# Mutating a minibinder against a YciI family protein

The surface covered by the binder lay on a YciI family protein from an unclassified Bacteroides. It ran along a helical face, mostly greasy with a few acidic side chains, to a recess formed by helix and strand residues beside an arginine-bearing loop.

Target sequence: MFILILTYKAPIEKILGLLDAHCRYLDKYYATKNFLASGPQVPREGGIILCRAKSRAEVEEIIKEDPFNAVADYQIIEFEANKAVQQFQELLDK

Starting binder sequence: SRYGRLTLEEASRRMERVLRGFRSSEDKERAYEEIKELVDSLSGVSEQRELFENGSRAIDEILAGEGVSEEEVERYERLRADLAAYIVSKHF

The predicted pose of the binder on its target:
């Protein structure tokens, strides 16, 4: 399991200009079941994506497709999902 | 939303009207809330971005007019940035 943290590094108007393409990128990886949840940070300095992938290398390839790379920096946090609520039990790594 | 679902054309006309009245508005917070409601009246990111672009063009026309103070320029530029941030936050 991976937490992807985006931090904006451009004026918000430039980020808005890429938003359509970013949404299509998100739709692609929701359809593959790699992306499980996403949303803006509070405060609105970036965003967070909960990601399932086989490896960090796969996550890095997925990240490269995001149009937001032009306007944001990604951080990758890997964790092992040992506990989940009943409806999320299929997300457990073990 | 008080507007329900609007077409992009209807939302754009209302947006321009609210933006032009913003300078003289006694309640700028209410004016900004109305602008957010207009954004929310549109269903997709493409229409909301186009509404922003139409509003941004209206702001440029207002700021190009005579008698615009530096304080007013800063206020409209802040409004533009806040609206862009609002739209981005809704679709992440």

The 92-residue binder met this surface with its third and fourth helices, and its terminal F92 reached into the recess. A script chose the mutations, applying each set to the best design so far. All structures and binding outcomes here are computer predictions, not measurements.

## M15->F/S46->T

With M15->F/S46->T, the complex was predicted to form about as readily as before, so the starting design stayed. Binder position 15, in the first helix, had no steady contact with the target either way. Threonine, which keeps serine's hydroxyl, preserved the third helix's hydrogen bond to target D20.

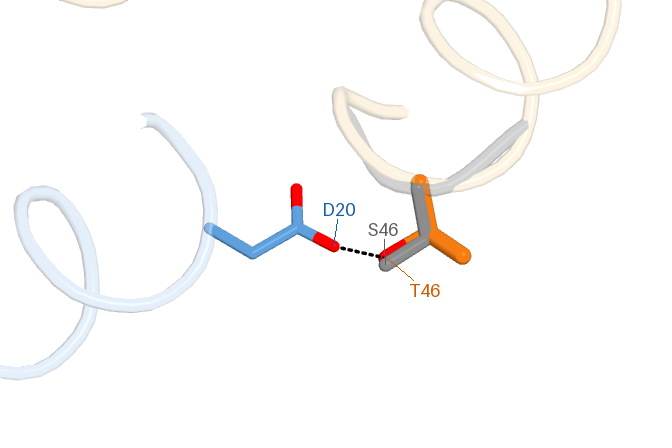
S46->T beside target D20, with the old side chain gray, the new one orange and target residues blue. Here and below, any dashes link polar atoms that lie close in one sampled model; only those that persist from model to model count as bonds in the text.

## R30->A/S89->D

Between the starting design and the R30->A/S89->D variant, the variant was by far the better predicted binder, and both mutations were carried forward. Binder S89, on the fourth helix, had rested against target P40 and R44. Aspartate kept both contacts and added a salt bridge to R44, while binder A85 gained contact with R44 and F92 with target S38. Position 30, in the second helix, made no steady contact, so the charge pair is the likelier cause, though it was not tested alone.

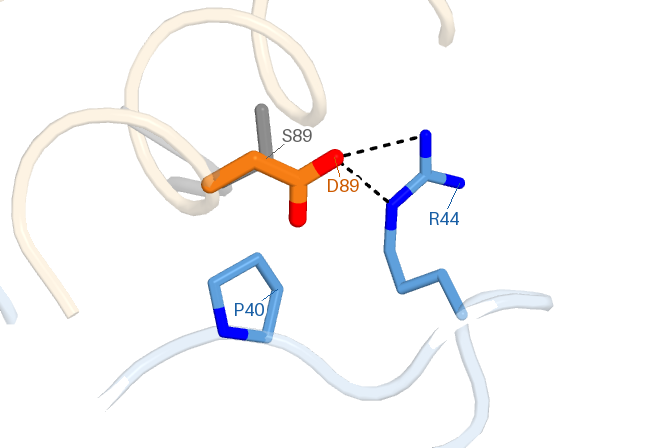
S89->D with target P40 and R44.

## A81->V/A85->K

The A81->V/A85->K variant looked like a far worse binder in the prediction than the best design so far. On the fourth helix, V81 settled against target I12, which alanine had only grazed. K85 kept I12 but lost target R44, and binder A84 lost target E13. A long, positive side chain may fit poorly so near an arginine.

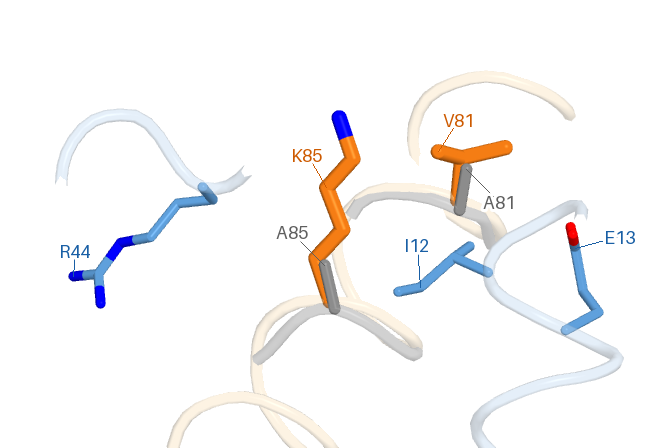
A81->V/A85->K with target I12, E13 and R44.

## S46->F/V88->A

After S46->F/V88->A, the complex was expected to form far less readily. Binder S46 had hydrogen-bonded to target D20, and V88 had lain against target I12, I15 and L16. The variant could not be placed reliably, so its contacts are unknown. Removing the hydroxyl and shrinking a hydrophobic contact could each have hurt.

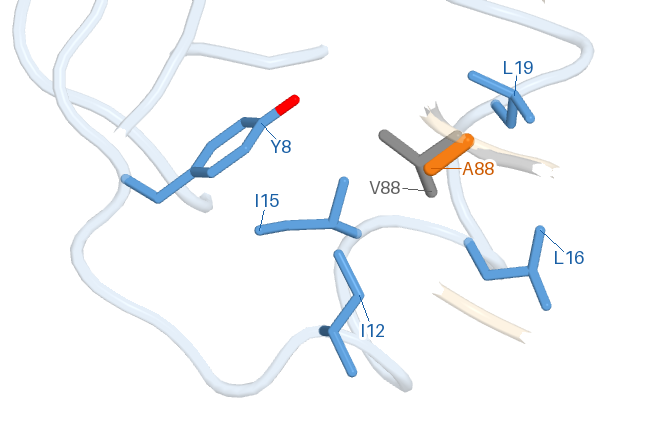
V88->A with target Y8, I12, I15, L16 and L19.

## V45->I/D89->M

Against the V45->I/D89->M variant, the best design so far was much the stronger predicted binder. On the third helix, I45 touched the same target residues as valine: L19, D20 and C23. M89 still lay against target R44 but lost the salt bridge and target P40, and binder F92 traded target S38 for P40. The missing charge seems the more plausible cause.

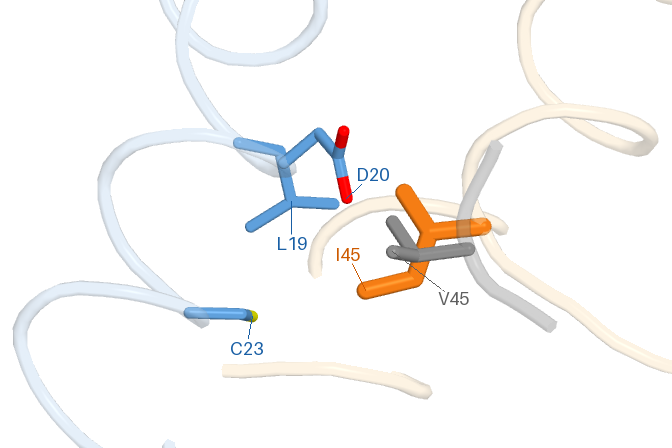
V45->I with target L19, D20 and C23.

## F52->E/A85->I

The F52->E/A85->I variant looked far weaker in the model. Binder position 52, on the third helix, still touched target L16, but now offered that leucine a charged side chain in place of a ring. I85 kept target I12 and lost R44, as lysine had. Binder R49 gained a hydrogen bond to the backbone of target L16, but A84 lost target E13 and F92 lost target H22 and S38, suggesting a shift in seating.

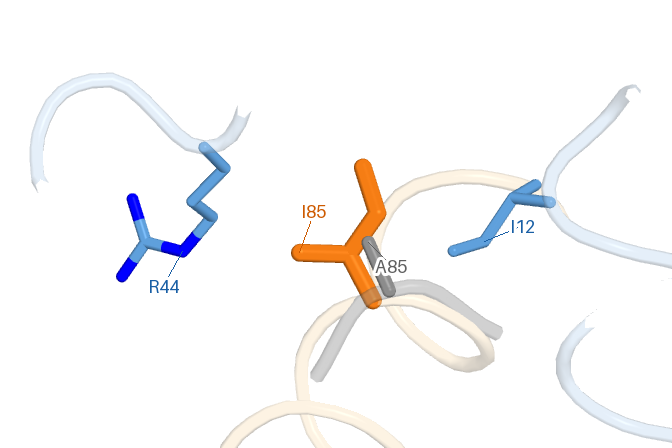
A85->I with target I12 and R44.

## V45->T/F92->H

With V45->T/F92->H, the complex was predicted to form much less readily. T45 exchanged valine's packing against target L19, D20 and C23 for a hydrogen bond to D20. H92 stayed at the recess, hydrogen-bonding to target H22 and the backbone of G47, but lost target L6, Y8 and F68. At both positions, new polar bonds apparently came at the expense of nonpolar contact.

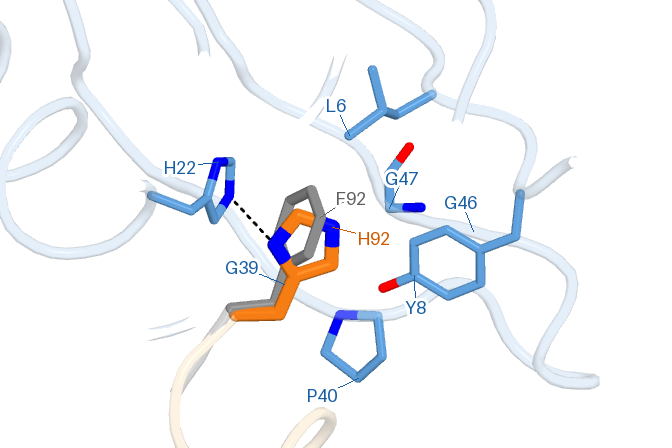
F92->H with target L6, Y8, H22, G39, P40, G46 and G47.

## S46->T/A81->R

Of the best design so far and the S46->T/A81->R variant, the better predicted binder was the variant, and both mutations were kept. T46 retained the hydrogen bond to target D20. R81 lay against target I12, where alanine had scarcely reached I12 or E13. Since S46->T had made little difference in the first trial, the arginine's longer reach is a tentative explanation.

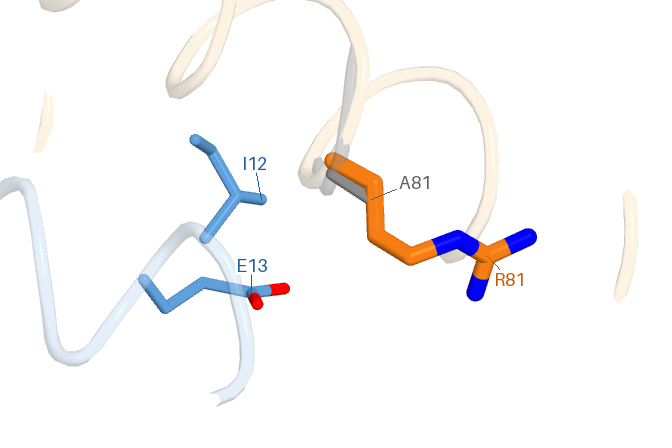
A81->R with target I12 and E13.

## V88->E/D89->Q

The V88->E/D89->Q variant looked like a much poorer binder by prediction. E88 kept target I12 but left I15 and L16, instead hydrogen-bonding to target Y8 and forming a salt bridge with R44. Q89 had only a neutral hydrogen bond to R44 and lost target P40. Binder F92 also lost its backbone hydrogen bond to target S38. Moving the salt bridge along the helix seemingly could not repay these losses.

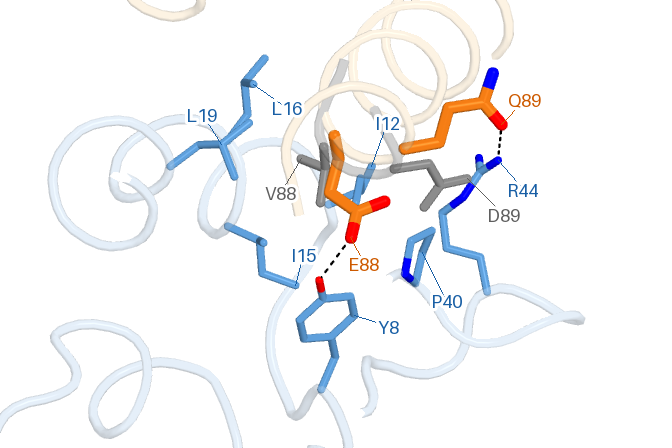
V88->E/D89->Q with target Y8, I12, I15, L16, L19, P40 and R44.

## F52->W/E77->R

After F52->W/E77->R, the complex was expected to form more readily, and this became the best design so far. Tryptophan kept phenylalanine's contact with target L16 and extended to E13, plausibly covering more of that helix. Binder position 77, on the fourth helix, had no steady contact before or after, although its charge reversal may have contributed. In this design, binder R81 lay against target E13.

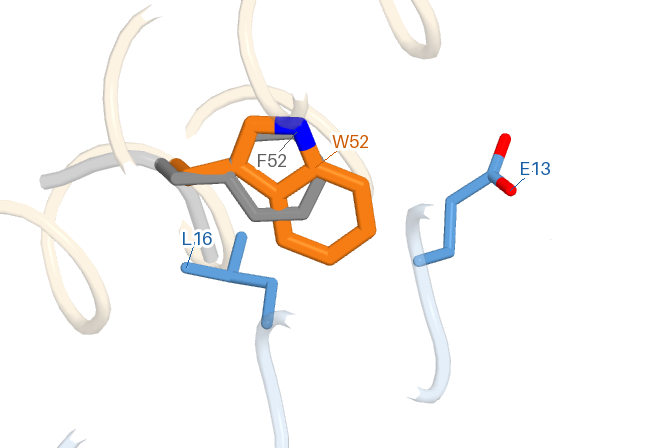
F52->W with target E13 and L16.

## R81->Q/A85->R

Set beside the R81->Q/A85->R variant, the best design so far was the better predicted binder. Q81 only brushed target I12 and E13. R85 kept I12 but lost target R44, like the earlier replacements for this alanine. Binder A84 again lost target E13, and H91 lost target C23. Crowding at position 85 would fit this recurring pattern.

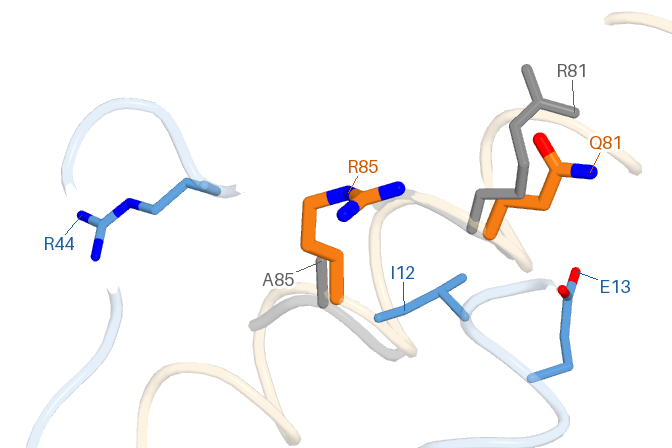
R81->Q/A85->R with target I12, E13 and R44.

## R81->L/F92->P

The R81->L/F92->P variant looked far worse as a modelled binder. L81 kept the contact with target E13. P92, however, touched only target L26, giving up all of phenylalanine's contacts in the recess and the backbone hydrogen bond to target S38. Binder A84 and A85 lost contacts too. Proline cannot reach as deeply as a phenyl ring, and the vacated recess probably dominated.

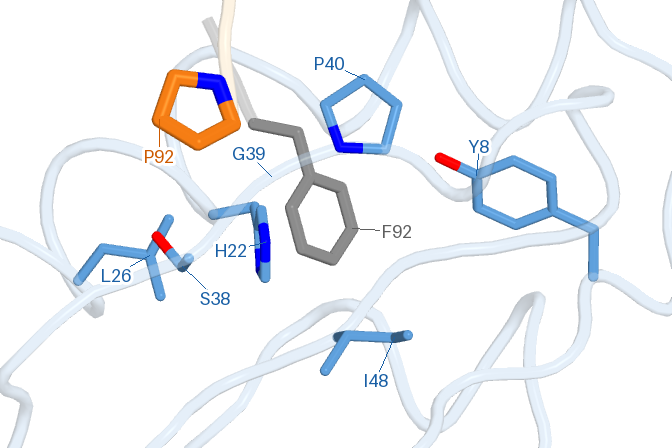
F92->P with target Y8, H22, L26, S38, G39, P40 and I48.

## A84->M/A85->V

With A84->M/A85->V, the complex was predicted to form far less readily. Binder A84 had sat against target I12, E13 and L16, and A85 against I12 and R44. No trustworthy arrangement emerged for the variant. I would infer that the fourth helix lay too close to the target to accept this much bulk.

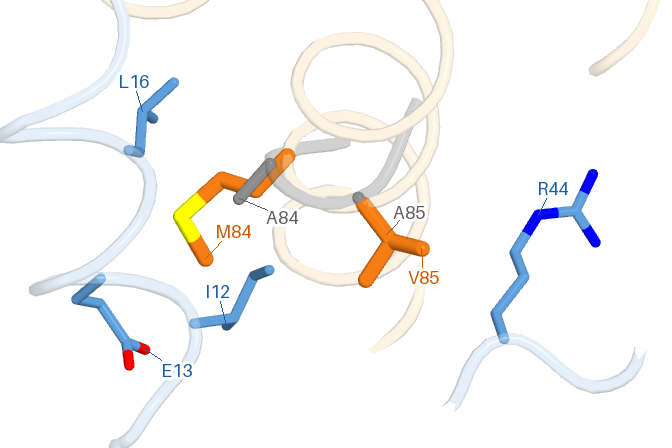
A84->M/A85->V with target I12, E13, L16 and R44.

## R49->K/D89->E

Between the best design so far and the R49->K/D89->E variant, the former was predicted to bind far better. Both salt bridges survived: K49, on the third helix, paired with target D20, and E89 with target R44. K49 also picked up target G17. But E89 lost target P40, binder T46 lost its hydrogen bond to D20, and binder A85 and H91 lost target R44 and C23, respectively. Side-chain length and shape appeared to matter along with charge.

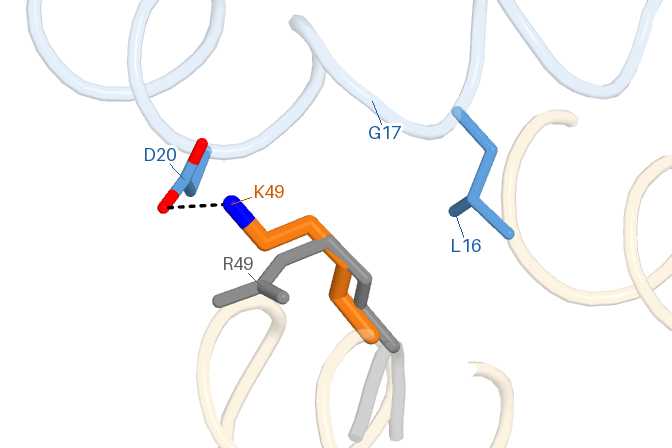
R49->K with target L16, G17 and D20.

## R49->H/D89->H

The R49->H/D89->H variant looked much weaker in the prediction. H49 touched target L16 and G17 but lost D20. H89 remained against target P40 and R44 and hydrogen-bonded to Y8. Histidine, being mostly neutral, maintained neither salt bridge, which probably explains much of the decline.

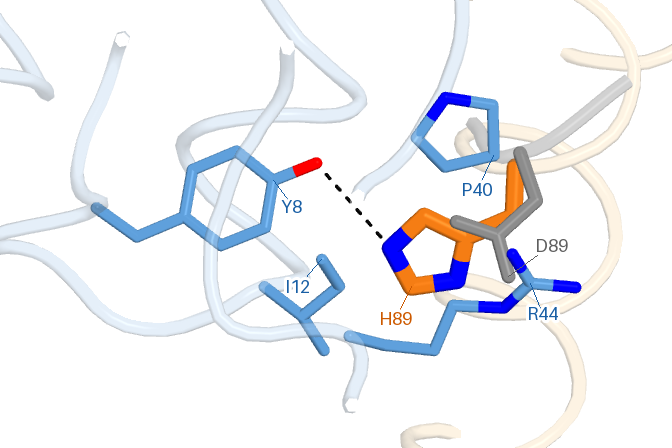
D89->H with target Y8, I12, P40 and R44.

## T46->S/R81->A

After T46->S/R81->A, the complex was expected to form about as readily, and the best design so far stayed unchanged. S46 still hydrogen-bonded to target D20, while A81 only skimmed target I12 and E13. This reversed a pair that had helped earlier, so its benefit seemed to depend on the surrounding sequence. The contacts do not show why.

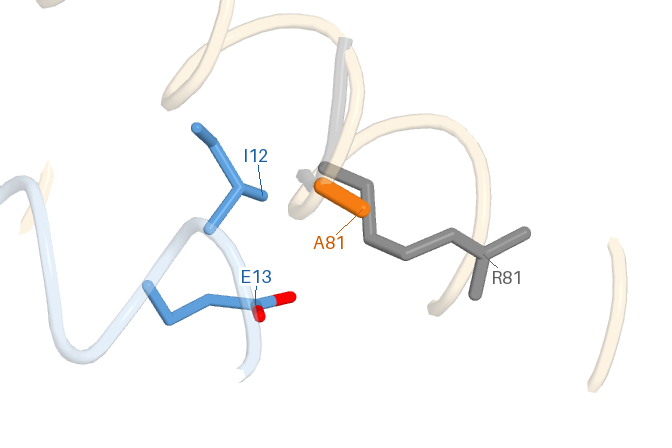
R81->A with target I12 and E13.

## R17->E/E50->I

Of the best design so far and the R17->E/E50->I variant, neither was the better predicted binder, and the mutations were not kept. Binder positions 17 and 50, in the first and third helices, had no steady target contact before or after, consistent with their tolerating such different chemistry.

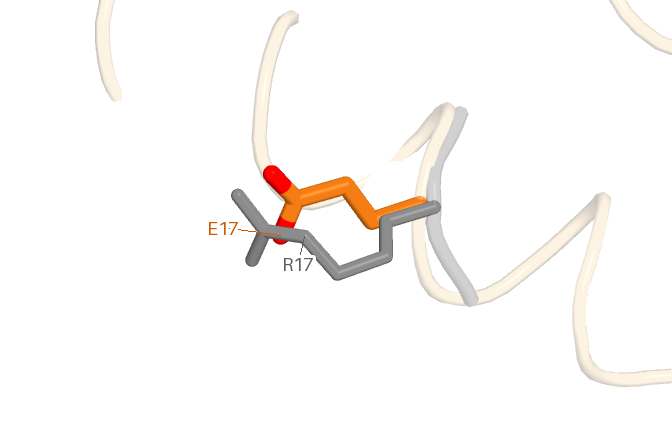
R17->E, with no target residue close enough to be drawn.

## What this target wants from a binder

The best design overall carried R30->A/S46->T/F52->W/E77->R/A81->R/S89->D. It had a confidently modelled interface and was predicted to bind far better than the start.

Final binder sequence: SRYGRLTLEEASRRMERVLRGFRSSEDKEAAYEEIKELVDSLSGVTEQRELWENGSRAIDEILAGEGVSEEEVERYRRLRRDLAAYIVDKHF

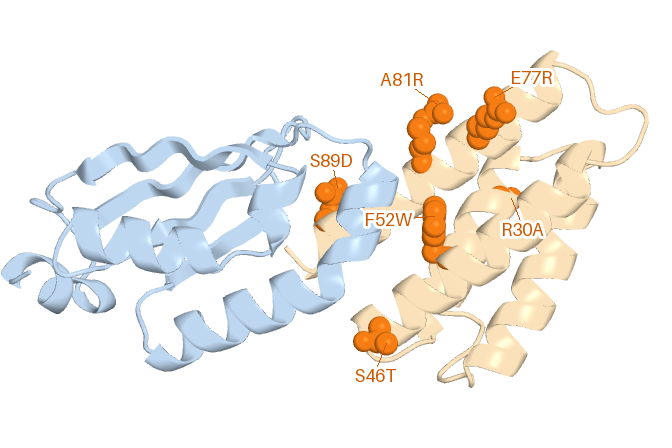
The whole final complex, with the target pale blue, the binder pale orange and side chains that differ from the start as orange spheres.

Because mutations came in pairs, each position's role is an inference. The predictions favored phenylalanine at binder position 92, in the recess lined by target L6, Y8, H22 and F68. They also favored two particular salt bridges, binder D89 to target R44 and binder R49 to target D20, with serine or threonine at binder position 46 hydrogen-bonding to D20 as well.

Along the target helix, they favored hydrophobic cover: binder V88 against I12, I15 and L16, binder V45 against L19 and C23, and binder W52 over L16 and E13. Binder I87 and H91 also touched this face but were never varied. Alanine was preferred at binder positions 84 and 85, while position 81 accepted alanine or arginine.

The predictions argued against added bulk at those two close-fitting alanines, polar substitutes for the hydrophobic contacts, and altered salt-bridge residues, even when the charge was preserved.